The target was RsmD from Spirochaetota, a methyltransferase that modifies a guanine in 16S ribosomal RNA. Its binding site combined a beta strand available for backbone pairing with a neighbouring patch of aromatic side chains, bordered by charged residues.

Target sequence: MKDGIKIIGGKYKGRVILVPETRLRPTISMVKEAVFDIIGDKISGSSVLDLFAGSGNYGIEALSRGAYLADFVDSNKKACRVIRQNLLNINEKGNVFSLDFRNFLRRWDFQYDYIFASPPYFLGFEDEILRYIYQYNRLKKGGTLFFQIYKKVDPDLSKFNILDCRRYGITKLYLLEIKL

The starting design was a minibinder of 68 residues: MSTEKRLLKVSLSIEADASDEAIDAAFRILKEAYAHPRVTDAELAEFDRAFSGLEGQGISHKLEARDD

The two are predicted to dock like this:
């Protein structure tokens, strides 16, 4: 039996997406459910970015629930192949960029309603992610950054309003909007 | 005959080995596509032709006009 993450809601509810690695975090479905409960019906027609996309879990859920577009970024080319296969398997469209997040955020001039960012733990990318999103203005005013990081990291949030902070095991989830 | 506009859906793939020039060109076309979320059949064909010029440079694409 193939391991994966279930699509929780929307038109592809119940479909299972492939994961690049067999290791699944125990809280992954709980966090995703909470994220999309918070967004609610606002996902419909929205633009989303799945930064550090992995399997495409967040971006694919967004598409299932009616997002207009989802862009997927991961520097790992094997992860990008998995994302493309997952999109193909559900007959859905999305853009997949096998790029480093800094290169993508600097070069791609577009603003999103929602950004999901789940950087690998222990690589120290957290402050740089926030700086690039703010500096290059990639989050719409009134948009939300769902920033999922290791619990012991205290990033520089000075450019963001903190809408909420929740903890799920070793993961900390910030809900952030651009500070005007 | 038809000027009917439908929802533009884009699948663009940029591979790790795509050159900076190919990436920049793809982004210019994608930005234009995102500025026109609803397209006629003629406009869809124009976007398809533009992306097709990048084929084989670590860039691949598929477009769809979807009823909504």
């Amino acid at each position: 039996m193939k391991d994966g993450i279930k699509i929780i809601g929307g038109k592809y509810k119940g479909r299972v997406i492939l994961v690049p690695e067999t290791r699944l975090r125990p809280t992954i479905s709980m966090v995703k459910e909470a994220v999309f409960d918070i967004i609610g019906d606002k996902i419909s027609g929205s633009s989303v970015l799945d930064l550090f996309a992995g399997s495409g879990n967040y971006g694919i859920e967004a598409l299932s629930r009616g997002a207009y577009l989802a862009d997927f970024v991961d520097s790992n080319k094997k992860a990008c192949r998995v994302i493309r296969q997952n999109l193909l398997n559900i007959n859905e469209k999305g853009n997949v960029f096998s790029l480093d997040f800094r290169n993508f955020l600097r070069r791609w001039d577009f603003q999103y309603d929602y950004i999901f960012a789940s950087p690998p733990y222990f690589l120290g990318f957290e402050d740089e992610i926030l700086r690039y999103i703010y500096q290059y203005n990639r989050l719409k005013k009134g948009g939300t950054l769902f920033f999922q990081i290791y619990k012991k990291v205290d990033p520089d949030l000075s450019k963001f309003n903190i809408l909420d902070c929740r903890r799920y095991g070793i993961t900390k989830l910030y809900l952030l909007e651009i500070k005007l | 005959m038809s000027t009917e506009k439908r929802l533009l859906k884009v699948s663009l793939s940029i591979e790790a080995d795509a050159s900076d020039e190919a990436i920049d060109a793809a982004f210019r076309i994608l930005k234009e596509a995102y500025a026109h979320p609803r397209v006629t059949d003629a406009e869809l064909a124009e976007f398809d032709r533009a992306f097709s010029g990048l084929e084989g440079q670590g860039i691949s694409h598929k477009l769809e006009a979807r009823d909504d």

All structures and binding changes described here were computed, not measured, and reflect how a model judged each variant's interface.

At the start, the binder's first strand ran past target Tyr68 and along target Lys93 to Ser98. Its first helix laid Phe27, Leu30 and Tyr34 across a patch that included target Phe97, Trp108 and Phe110, while its second strand brought charged side chains near target Glu92 and Lys93. Each variant was made from, and compared with, the best design so far, called the template. All mutations were in the binder.

The mutation p.Tyr34Phe was predicted to impair binding severely. In the binder's helix, Tyr34 had rested against target Leu69, Asp71, Trp108 and Phe110 and hydrogen-bonded to Asp71 and Asn95. Phenylalanine, which lacks the hydroxyl, kept the hydrophobic contacts but lost the polar ones, and the backbone bond from binder Leu8 to target Tyr68 also disappeared. The hydroxyl probably helped anchor the helix.

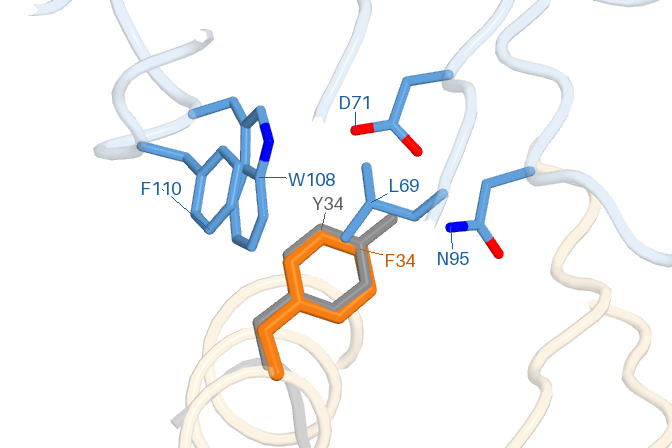
Close-up of p.Tyr34Phe, with the old side chain in gray, the new one in orange, and target Leu69, Asp71, Asn95, Trp108 and Phe110 in blue. Each close-up shows one of several predicted models, with close polar atoms joined by dashes; the text counts only contacts that most of the models share.

In the first strand, p.Leu12Phe also greatly impaired predicted binding. Leu12 had lain against target Asn95 and used its backbone to bond with Asn95 and Val96. The phenylalanine could not be placed reliably, so its contacts were unknown, although a rigid ring may have been too bulky beside the paired strands.

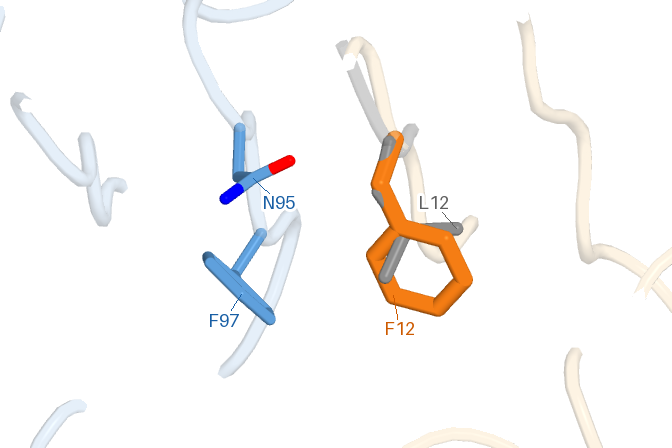
The p.Leu12Phe mutation beside target Asn95 and Phe97.

With p.Leu7His, binding was predicted to be strongly impaired. Histidine touched target Tyr68, as leucine had, but neighbouring binder Leu8 lost its backbone hydrogen bond to that tyrosine. New contacts from binder Glu64 to target Lys93 and from binder Arg66 to target Asn91 did not compensate. The more polar ring may have unsettled this end of the strand.

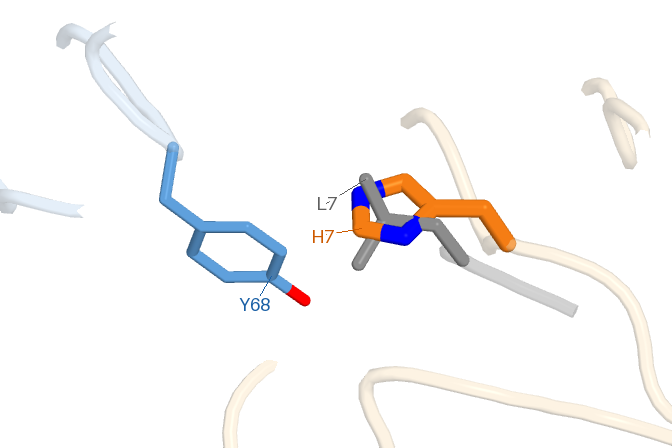
The p.Leu7His mutation next to target Tyr68.

One position along, p.Leu8Phe was predicted to impair binding sharply. Leu8 had bonded to target Tyr68 through its backbone, and the position of its replacement was too uncertain to interpret. The contacts therefore left the loss unexplained.

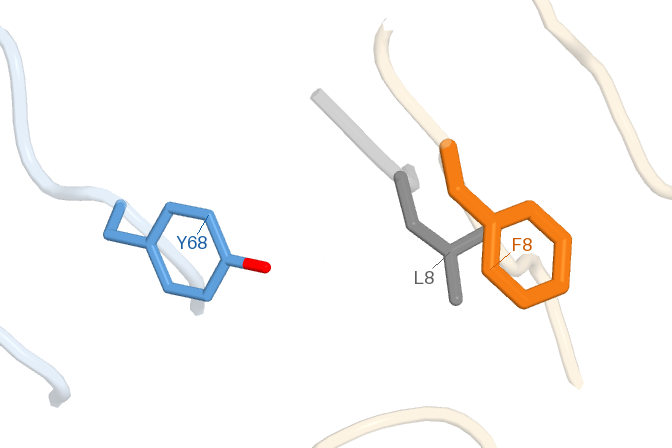
A view of p.Leu8Phe with target Tyr68.

The variant p.Leu12Ile impaired modelled binding, though less than phenylalanine had at this position. Isoleucine preserved the interactions with target Asn95 and Val96 and even reached Phe97, so no lost contact accounted for the result. Branching close to the backbone may have fitted less comfortably here.

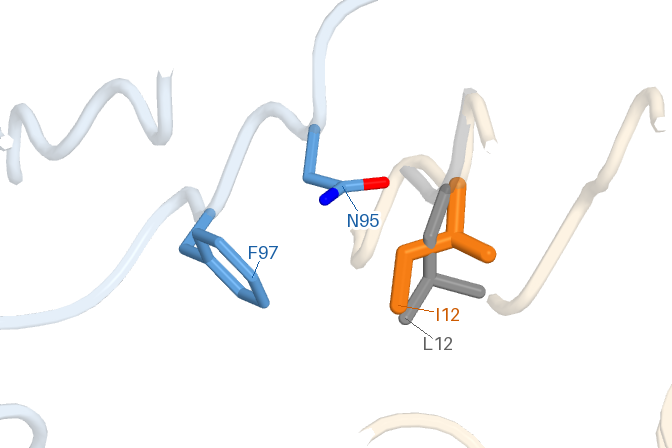
The p.Leu12Ile mutation with target Asn95 and Phe97.

Combining mutations in the strand and helix, p.Ser13Thr/p.Ala33Met was predicted to impair binding greatly. Threonine stayed against target Arg84 but lost the hydrogen bond that serine had made to it. Neither alanine nor methionine at binder position 33 touched the target consistently. The missing bond was a plausible cause, but an indirect effect of methionine could not be excluded. The starting design remained the template.

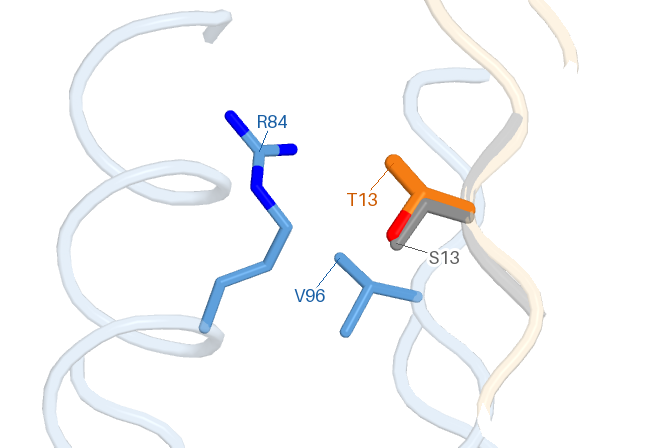
The p.Ser13Thr mutation near target Arg84 and Val96.

The pair p.Ser11Asn/p.Lys62Glu was predicted to improve binding. On the binder's second strand, Lys62 had only grazed target Lys93, whereas glutamate settled against it and formed a salt bridge. Binder Asn11 kept serine's contact with that lysine but lost its hydrogen bond to the backbone of target Gly94. Elsewhere, binder Leu12 reached target Phe97, while binder Asp20 and Ile23 gave up interactions with target Arg107. Placing an acid opposite the lysine was the likeliest benefit, although neither mutation was tested alone. Both were carried forward in the new template.

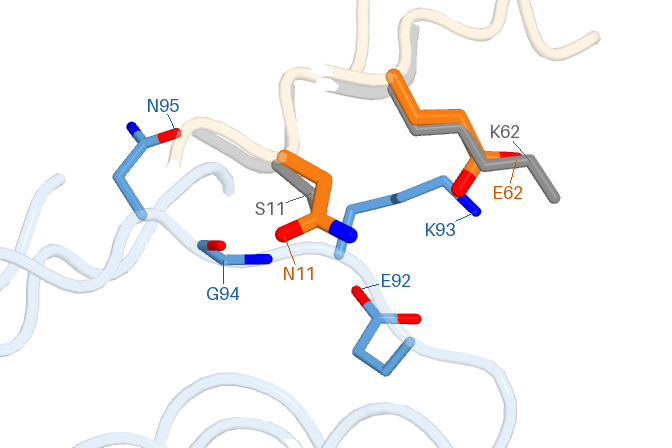
The p.Ser11Asn/p.Lys62Glu pair with target Glu92, Lys93, Gly94 and Asn95.

On this template, p.Phe27Leu heavily impaired predicted binding. Phe27 had projected from the binder's helix among target Phe97, Phe104, Arg107 and Trp108. Leucine no longer reached Phe104, and binder Leu12 lost touch with target Phe97. Hydrophobicity alone seemed insufficient in a space that suited the size and flat shape of a phenyl ring.

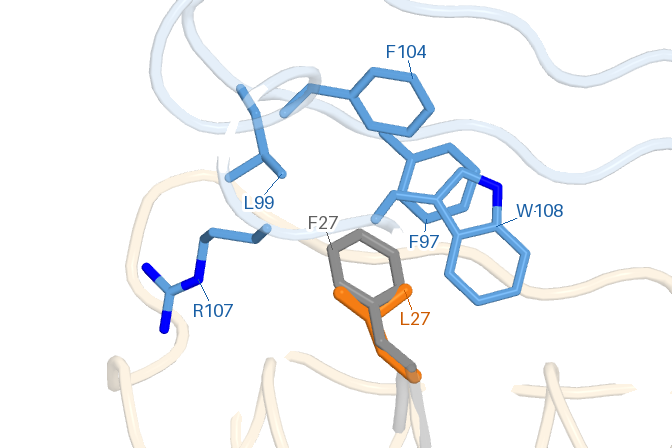
The p.Phe27Leu mutation among target Phe97, Leu99, Phe104, Arg107 and Trp108.

With p.Leu12Met/p.Ile14Met, predicted binding was essentially unchanged. The methionines preserved backbone pairing with target Val96 and Ser98 and contact with Phe97, and binder Met14 also reached target Leu99. Surrounding contacts were traded: binder Ile23 regained target Arg107, for example, while binder Lys9 lost a salt bridge to target Glu92. Flexible, unbranched side chains apparently adapted to this surface without a net benefit, and the pair was not retained.

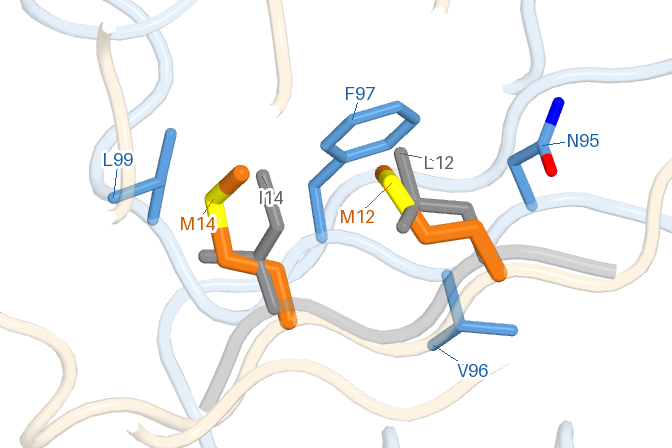
The p.Leu12Met/p.Ile14Met pair alongside target Asn95, Val96, Phe97 and Leu99.

The charge reversal p.Glu64Arg was predicted to impair binding severely. It replaced a salt bridge to target Lys93 with a positive charge close to that lysine. Along the same binder strand, Glu62 no longer nestled against target Lys93, and Arg66 lost its salt bridge to target Glu92. Repulsion probably disturbed the whole charged cluster.

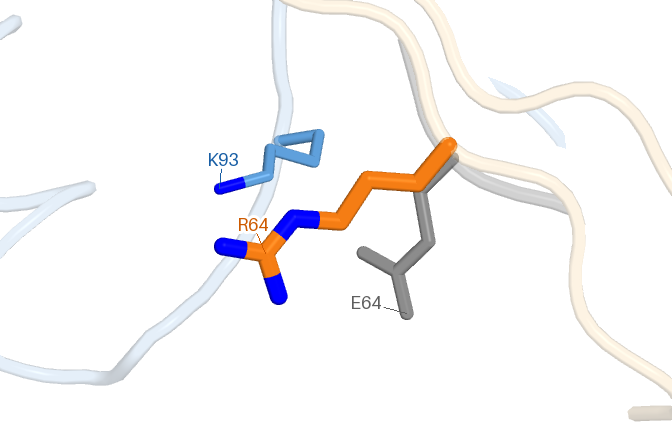
The p.Glu64Arg mutation opposite target Lys93.

The combination p.Tyr34Phe/p.Arg66Phe also sharply impaired predicted binding. Binder position 34 again lost its hydrogen bonds to target Asp71 and Asn95. Replacing binder Arg66 removed a positive charge near target Lys11 and Lys93, but also sacrificed the salt bridge to Glu92, and the new ring found no lasting partner. The earlier single mutation suggested that losing the tyrosine hydroxyl was enough to explain this outcome, leaving the effect of position 66 unresolved.

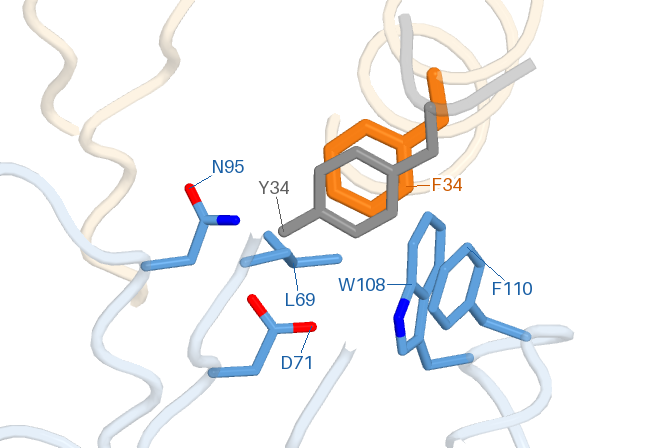
The p.Tyr34Phe mutation amid target Leu69, Asp71, Asn95, Trp108 and Phe110.

For p.Ser13Met/p.Glu64Lys, the model predicted greatly impaired binding. Methionine lay against target Arg84 and Val96 but lacked serine's hydrogen bond to the arginine. Lysine touched target Lys93, setting like charges together where there had been a salt bridge. Both changes echoed earlier unfavourable variants, and their shares of the loss could not be separated.

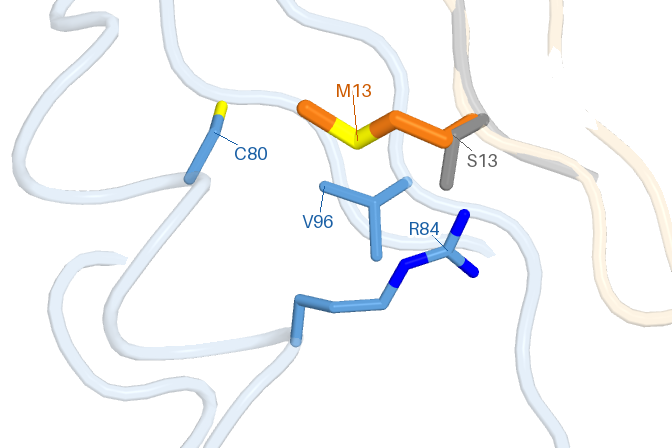
The p.Ser13Met mutation near target Cys80, Arg84 and Val96.

The single mutation p.Val10Thr improved predicted binding. In the binder's first strand, Val10 had made only glancing contact with target Lys93, Gly94 and Asn95. Threonine formed a hydrogen bond to Asn95 and paired its backbone with that of Gly94, while binder Asp20 recovered its backbone bond to target Arg107. Threonine has nearly the shape of valine, with a hydroxyl in place of a methyl, so it probably satisfied a polar neighbour without needing more room. This variant became the template.

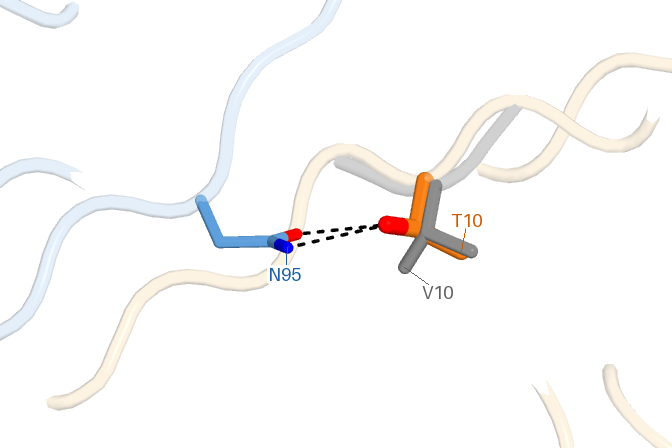
The p.Val10Thr mutation beside target Asn95.

In the helix, p.Asp20Asn left predicted binding about the same. Aspartate's salt bridge to target Arg107 gave way to a hydrogen bond from asparagine, which still lay against the arginine. With some contacts shifting elsewhere, a neutral polar partner appeared adequate at this position. The template kept its aspartate.

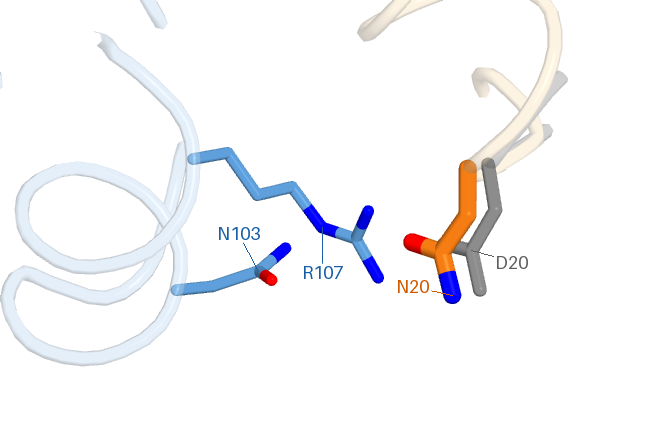
The p.Asp20Asn mutation with target Asn103 and Arg107.

Back in the first strand, p.Asn11Gln/p.Ile14Pro was predicted to impair binding. Glutamine kept the contact with target Lys93 and added Gly94. Proline still touched target Phe97 but lost isoleucine's backbone bonds to Val96 and Ser98. The bonds from binder Thr10 to target Gly94 and from binder Ser13 to target Arg84 vanished too. Proline has no amide hydrogen and fits poorly in a paired strand, which made it the likelier cause, though it was not tested alone.

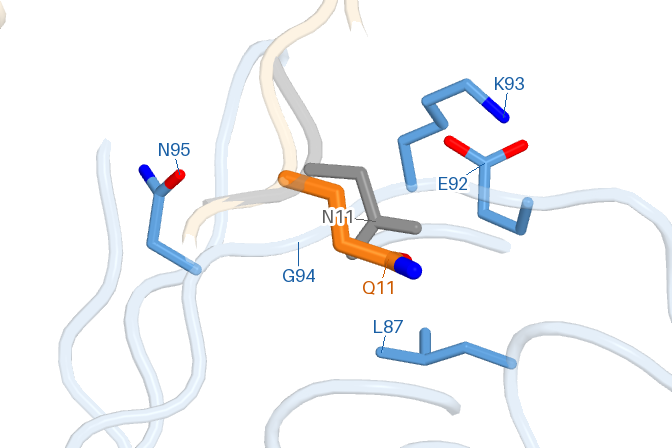
The p.Asn11Gln mutation near target Leu87, Glu92, Lys93, Gly94 and Asn95.

The variant p.Ala16Thr/p.Phe27Tyr likewise impaired computed binding. In the binder's loop, alanine had scarcely reached target Ser98, whereas threonine bonded to its backbone and also touched target Lys77. Tyrosine, however, lost the contacts that Phe27 had made with target Leu99 and Phe104 in this template, and binder Leu12 and Leu30 parted from target Phe97. The added hydroxyl may have displaced the ring enough to outweigh any gain in the loop.

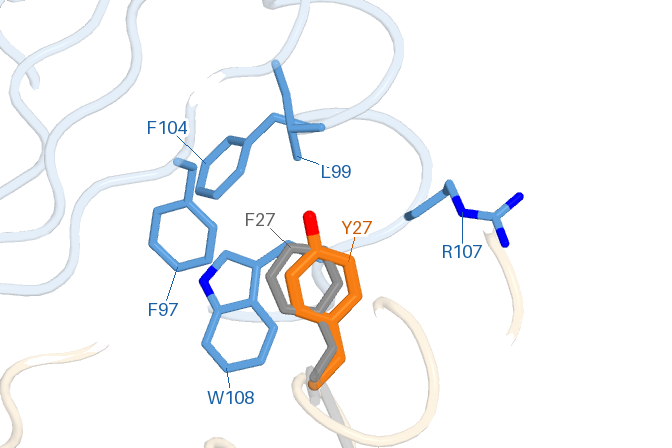
The p.Phe27Tyr mutation among target Phe97, Leu99, Phe104, Arg107 and Trp108.

For p.Asn11Ser/p.Pro37Arg, no appreciable change in binding was predicted. Restoring serine recovered the hydrogen bond to target Gly94 but gave up contact with Lys93. Arginine, in a binder loop, stayed against target Tyr68 as proline had, and added hydrogen bonds to that residue and the backbone of target Gly45. Losses elsewhere, including the salt bridge from binder Lys9 to target Glu92, may have offset these gains. The template was unchanged.

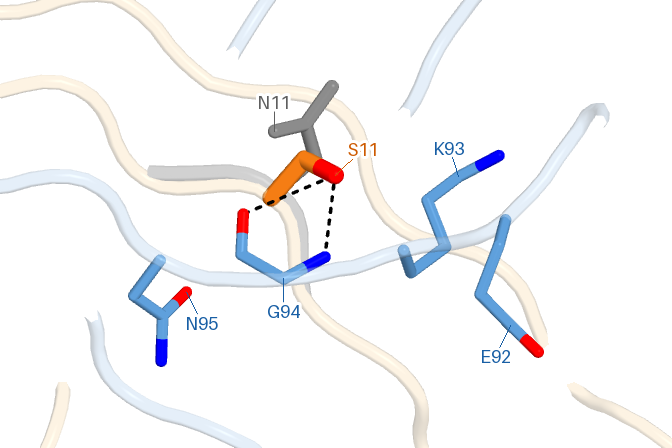
The p.Asn11Ser mutation alongside target Glu92, Lys93, Gly94 and Asn95.

The best design overall thus carried p.Val10Thr/p.Ser11Asn/p.Lys62Glu. It was predicted to bind far better than the starting design, and its interface was modelled with confidence.

Final sequence: MSTEKRLLKTNLSIEADASDEAIDAAFRILKEAYAHPRVTDAELAEFDRAFSGLEGQGISHELEARDD

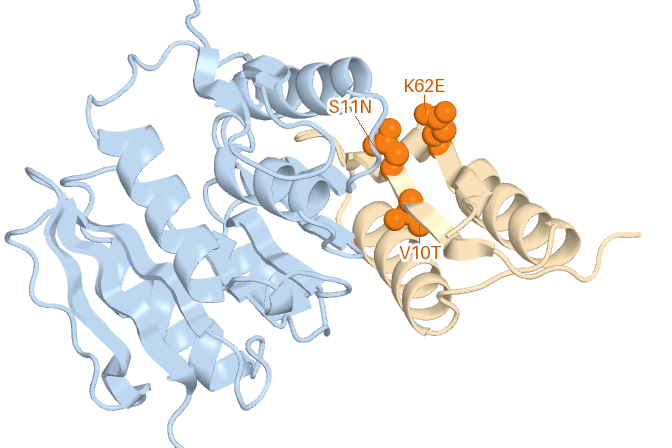
The whole final complex, with the target in pale blue, the binder in pale orange and the side chains that differ from the start as orange spheres.

Against this target, the predictions favoured a binder strand paired with the backbone of target Gly94, Val96 and Ser98. Along that strand, they preferred threonine at position 10 to engage target Asn95, and leucine over isoleucine or phenylalanine at position 12. Methionines at positions 12 and 14 were tolerated together. Binder Leu7 and Leu8 were best left in place near target Tyr68. Evidence from paired mutations also supported keeping binder Ser13 for its bond to target Arg84 and avoiding proline at position 14.

On the binder's helix, the predictions favoured aromatic residues matched to their surroundings: phenylalanine at position 27, reaching target Phe104, and tyrosine at position 34, whose hydroxyl met target Asp71 and Asn95. Binder position 20 accepted either aspartate or asparagine. On the second strand, they favoured glutamates at positions 62 and 64 facing target Lys93, with positive charge at position 64 especially to be avoided.